Researcher: The target is a 2'-5' RNA ligase family protein from Leuconostoc.

Target sequence: MRPHVSLVFPFKSNASDTSICDAVQSVVKRLESFTLTLNCVGGDTDNGYVWLSVAQGADIIKMIHDKLYELDNFEPFYRRDIPYQPHVTIGQSLQPSEARQLVETLNELQWHITAKIKYVAIENILANDDSEILASFELV

Starting minibinder: MISSEDYIALLEAFGPRLPRRFKRLLRSKRSRIDPETGTIYLYDPEDGEPAIEGAVRIRRAKDDAPLPPWD

In silico complex, binder last:
Amino acid sequence: MRPHVSLVFPFKSNASDTSICDAVQSVVKRLESFTLTLNCVGGDTDNGYVWLSVAQGADIIKMIHDKLYELDNFEPFYRRDIPYQPHVTIGQSLQPSEARQLVETLNELQWHITAKIKYVAIENILANDDSEILASFELV
Amino acid sequence: MISSEDYIALLEAFGPRLPRRFKRLLRSKRSRIDPETGTIYLYDPEDGEPAIEGAVRIRRAKDDAPLPPWD
Repeated sequence: MRPHVSLVFPFKSNASDTSICDAVQSVVKRLESFTLTLNCVGGDTDNGYVWLSVAQGADIIKMIHDKLYELDNFEPFYRRDIPYQPHVTIGQSLQPSEARQLVETLNELQWHITAKIKYVAIENILANDDSEILASFELV
Repeated sequence: MISSEDYIALLEAFGPRLPRRFKRLLRSKRSRIDPETGTIYLYDPEDGEPAIEGAVRIRRAKDDAPLPPWD
């Protein structure tokens, strides 16, 4: 899977593809392209996840996250029990000790990773554990 | 400038093996190391499409699809 930032927590929905696309478009249609930076390594290491946290651009991503959850398609899946932290997963299914060592070792280095965000994509996760890009919206 | 493959090999020689997803990220970027601070800068190629275009996503599980805990 390509490195990415997820705008919403994982959710199941049988809303039509058109309904989801229209909802996302309504939030992003006037959004300008922007730059984000990834500087720090962290993760949910007890569950084998390691990620880079978004520094610059995090407020923009959080704004999109919040606006999506105002819509009927997303509102039922909002999670108040976990703070949203924009991030890019770089490791998963690691042993916890392996994940902790990776976080420690990578944070001994100083990272400045820049990405220009020109698109917002919608991805369907399929029953056979495959995925498909349903739509991609180019930002201004 | 150091190639992403040489850079990855150097990291893995003196540290833990890097996950495939992280190596994919590293390979998608140009790199520069600041000799004064040691900071590793990774940035999009100037003349090409960034390898992480569309890197901001909404992921929805349909029907019987598995629901990942993150991402």

Modeller: Every structure and effect on binding here is a computed prediction, presumably a reasonable guess, and not a measurement.

Researcher: Is T37Q in the binder tolerated without loss of affinity?

Modeller: No, predicted affinity drops. The backbone of loop residue T37 hydrogen-bonds to target Q110, whereas glutamine finds no lasting partner. Threonine may help shape the loop for that bond.

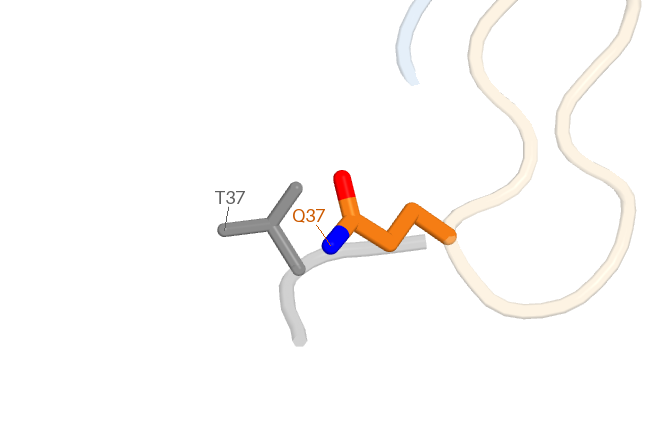
T37Q, with the old side chain gray and the new one orange; target residues, blue in close-ups, are too distant to appear here. In every panel, a dashed line is a polar contact in that particular model; the discussion ignores those that don't recur across predictions.

Researcher: True or false: I52Q would cost the binder some binding.

Modeller: True, binding is predicted to weaken. In its loop, I52 rests against target P3 and A115, and glutamine loses both. A polar amide probably suits this nonpolar patch poorly.

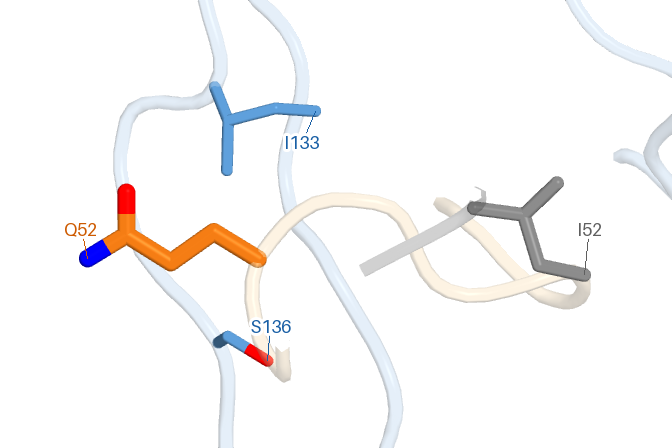
I52Q, with target I133 and S136.

Researcher: Is the F22V variant worth synthesizing for tighter binding?

Modeller: No, it is expected to bind far worse. F22, in the second helix, touches target I90, L106 and W111 and forms a backbone hydrogen bond with I90. Valine keeps only the packing against I90, and seems too short to span this hydrophobic surface.

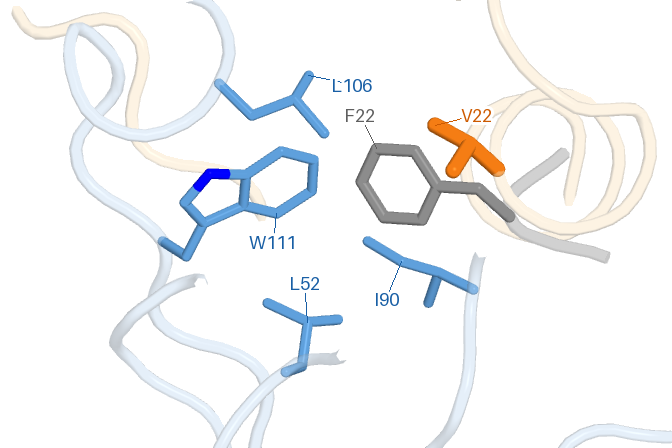
F22V, with target L52, I90, L106 and W111.

Researcher: Is G54A tolerated?

Modeller: Yes, and predicted affinity even improves, so this variant becomes the parent. Glycine, in the third strand, only grazes target A121. Alanine makes a backbone hydrogen bond with it and touches target L7, while binder E53 gains backbone pairing with target P3. The methyl group plausibly fills a small gap and steadies the strand.

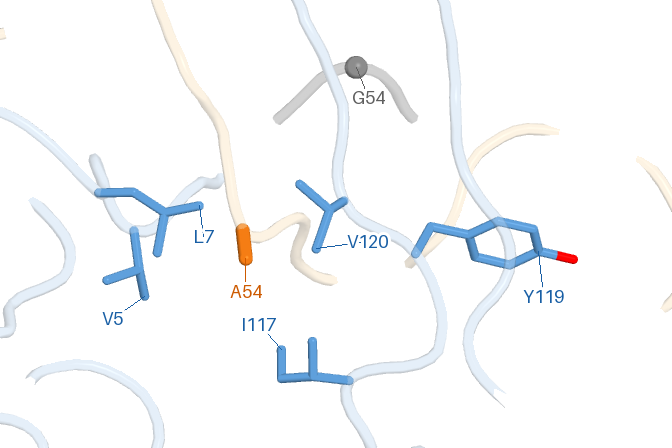
G54A, with target V5, L7, I117, Y119 and V120.

Researcher: True or false: binder D44Y would cost some binding.

Modeller: True, and the predicted loss is large. In the parent, this loop aspartate forms a salt bridge with target K118. Tyrosine merely brushes target T114 and A115, which apparently cannot replace the charge pairing.

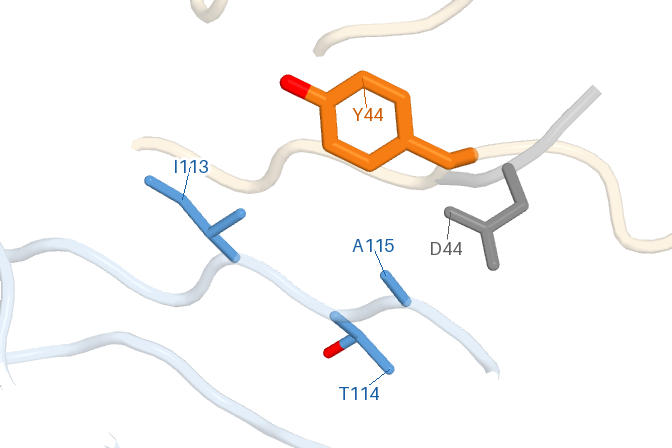
D44Y, with target I113, T114 and A115.

Researcher: Is A55S worth synthesizing?

Modeller: Likely yes: predicted binding improves. Serine keeps alanine's contact with target H4 and its strand pairing with target V5 and L7, and adds a hydrogen bond to target E123. The hydroxyl may explain the gain, though binder Y43 also settles against target T114, A115 and K116. The parent now carries G54A and A55S.

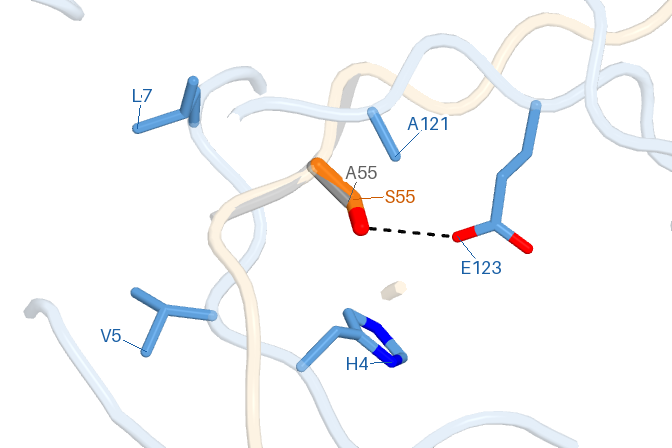
A55S, with target H4, V5, L7 and E123.

Researcher: Is R17F tolerated without loss of affinity?

Modeller: Yes, with predicted affinity about unchanged. Either residue at this loop position only skims target L102, so its chemistry seems to matter little. The parent keeps arginine.

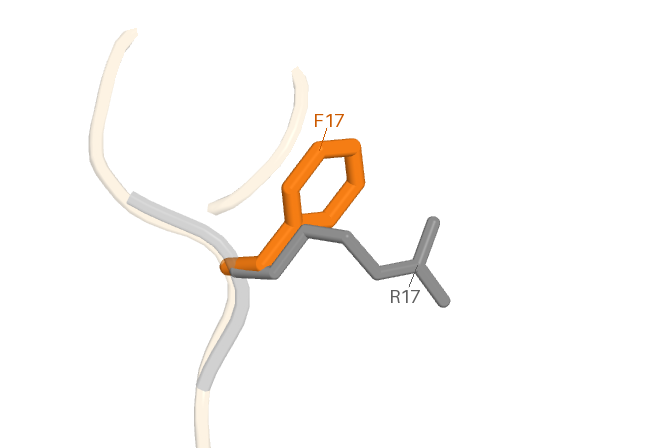
R17F, with no target residue near enough to draw.

Researcher: True or false: A65S would weaken binding.

Modeller: False; modelled binding stays about the same. Both loop residues hydrogen-bond to target K12 through their backbone, and the hydroxyl adds no contact. The substitution is not carried forward.

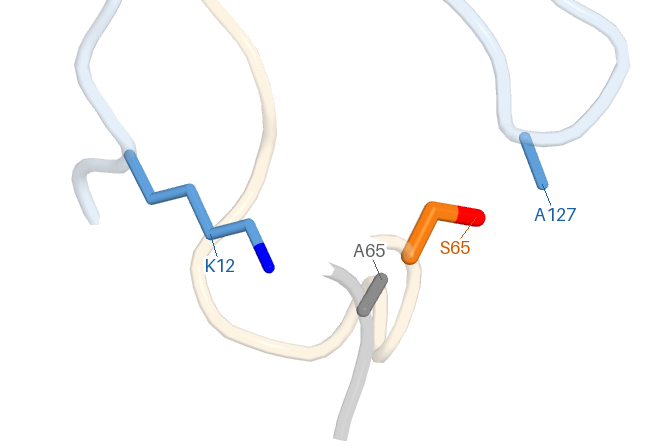
A65S, with target K12 and A127.

Researcher: Is R59P worth making if I want tighter binding?

Modeller: No, it is predicted to bind far worse. R59, in the third strand, pairs with the backbone of target F11 and S13 and lies against K12 and I125. Proline touches target S6 and P10 instead, retaining only the F11 pairing. Its lack of an amide hydrogen probably interrupts the strand's bonding.

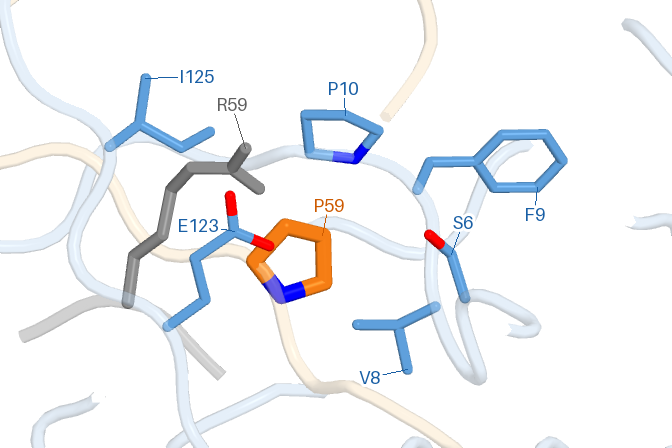
R59P, with target S6, P10, E123 and I125.

Researcher: Does the binder tolerate Y41S?

Modeller: No, computed affinity falls. Y41, in the second strand, leans on target T114, while serine hardly reaches target H112. The ring likely covers surface that a small side chain cannot.

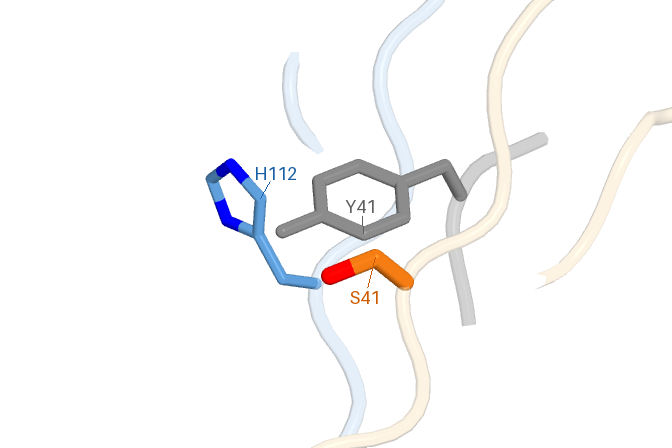
Y41S, with target H112.

Researcher: True or false: Y43F would cost some binding.

Modeller: True, by prediction. The loop tyrosine lies along target T114, A115 and K116, but phenylalanine only grazes T114. The hydroxyl shows no hydrogen bond to the target, so the contacts leave unclear why removing it matters.

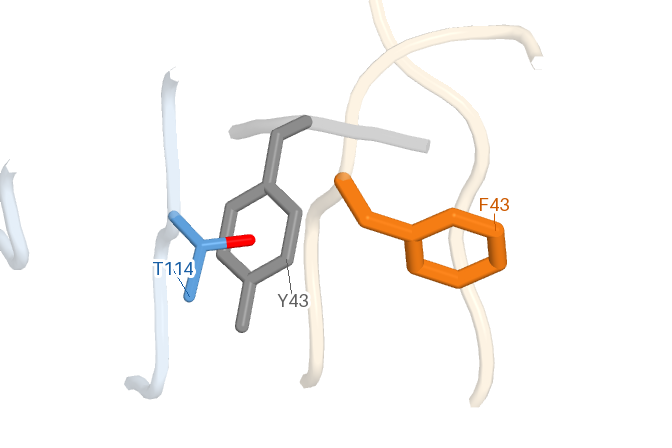
Y43F, with target T114.

Researcher: Would L42S be worth synthesizing?

Modeller: No, expect much weaker binding. Serine preserves this loop's backbone bond to target T114 and its contact with A115, but loses leucine's contact with target I113. Backbone pairing here seems to need hydrophobic bulk beside it.

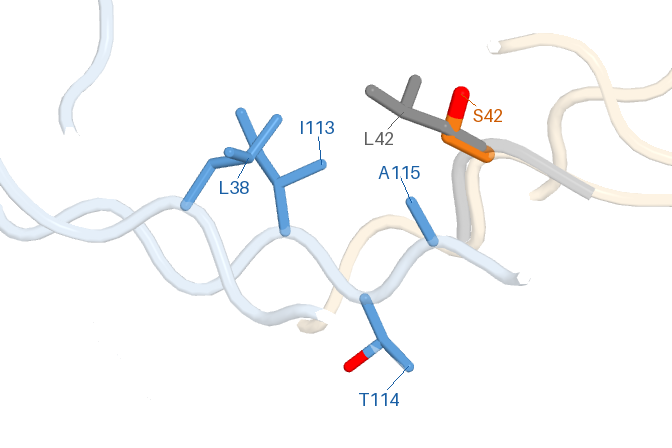
L42S, with target L38, I113, T114 and A115.

Researcher: Is I58V tolerated without loss of affinity?

Modeller: No, predicted affinity declines. Valine maintains the third strand's pairing with target E123 and I125 and still meets F11 and I20, but no longer reaches target S13 or N124. Isoleucine's extra carbon appears to complete the fit.

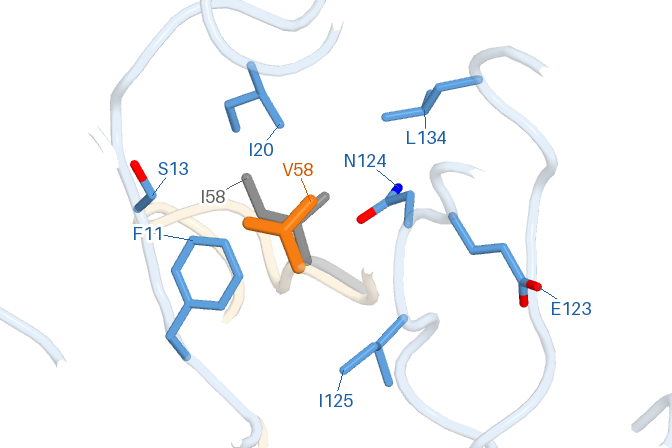
I58V, with target F11, S13, I20 and N124.

Researcher: True or false: A54V would weaken binding.

Modeller: True, predicted binding falls sharply. Alanine touches target L7 and pairs with the backbone of Y119 and A121. With valine the binder shifts, and this residue pairs with target K116 and meets P3, H4, A115 and I117. A site that benefits from a methyl group apparently has no room for a branched side chain.

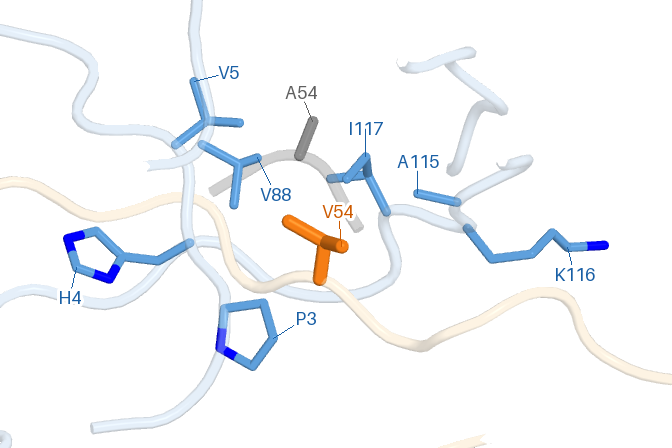
A54V, with target P3, H4, A115, K116 and I117.

Researcher: Is E49V worth making for tighter binding?

Modeller: No, it is expected to bind worse. The loop glutamate makes a salt bridge with target K118 and a hydrogen bond with target Y119. Valine's side chain can form neither and finds no stable contact, which likely explains the loss.

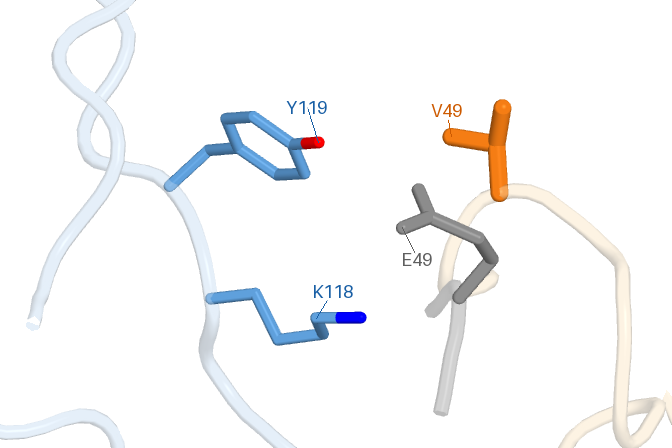
E49V, with target K118 and Y119.

Researcher: Is V56Y tolerated?

Modeller: No, much of the predicted affinity is lost. V56, in the third strand, nestles among target L7, F11, V24 and F74 and pairs with A121 and E123. Tyrosine reaches other hydrophobic target residues, including F34, I61 and I64, but the binder moves and the pairing slips to target Y119 and A121. The ring is probably too large for the original alignment.

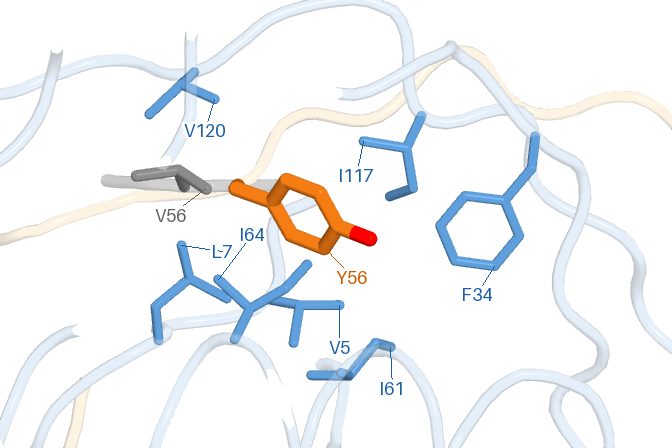
V56Y, with target L7, F34, I61, I64, I117 and V120.

Researcher: True or false: P66I would cost some binding.

Modeller: True, and the modelled loss is large. Proline, in the C-terminal loop, only brushes target K12, and isoleucine holds no contact, so direct contacts hardly explain it. Proline's rigidity may position the tail, since binder P68 also loses touch with target P10.

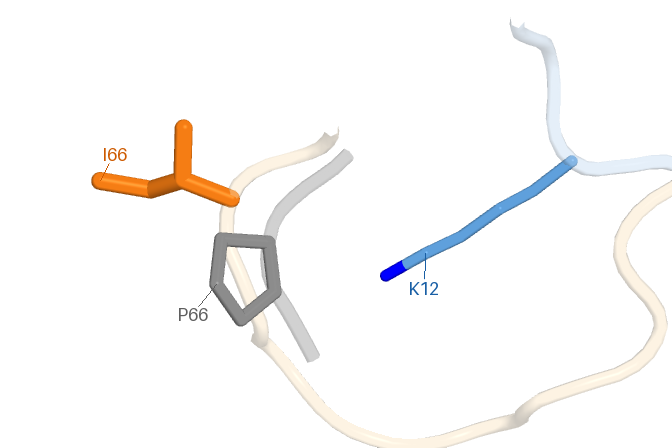
P66I, with target K12.

Researcher: Which design is best overall?

Modeller: The variant carrying G54A and A55S, which is predicted to bind far better than the start, with a confidently modelled interface.

Its sequence: MISSEDYIALLEAFGPRLPRRFKRLLRSKRSRIDPETGTIYLYDPEDGEPAIEASVRIRRAKDDAPLPPWD

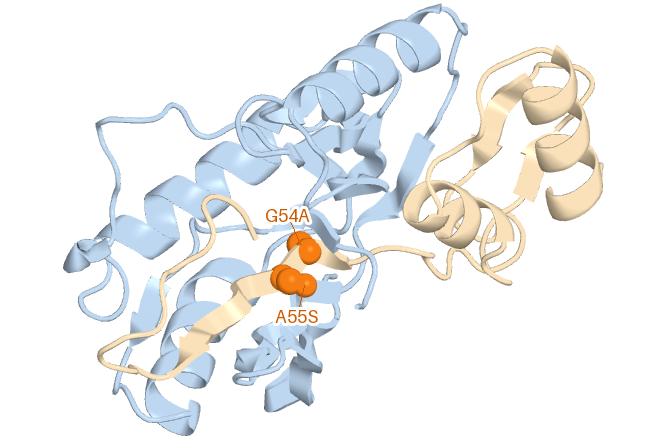
The final complex, with the target pale blue, the binder pale orange and the side chains from G54A and A55S as orange spheres.

Researcher: What does this target want from a binder?

Modeller: The predictions favor a strand, binder residues 53 to 59, whose backbone pairs with both the target's N-terminal stretch and its Y119 to I125 segment. Side chains there need closely matched sizes. Alanine does better than glycine or valine at 54, serine at 55 offers a hydrogen bond to target E123, and valine at 56 and isoleucine at 58 suit the hydrophobic surface around target F11.

Beyond the strand, they favor substantial hydrophobic side chains: binder F22 against target I90 and W111, binder L42 against target I113, and binder I52 against target P3 and A115. Tyrosine is preferred at binder positions 41 and 43, beside target T114, and glutamate at 49, facing target K118. Binder D44 and P66 also look worth keeping, although neither makes a firm target contact in the final model.

The changes to avoid, by these predictions, are proline or oversized residues in the paired strand, smaller or polar replacements for the hydrophobic anchors, and removal of the acidic loop residues that can pair with target K118.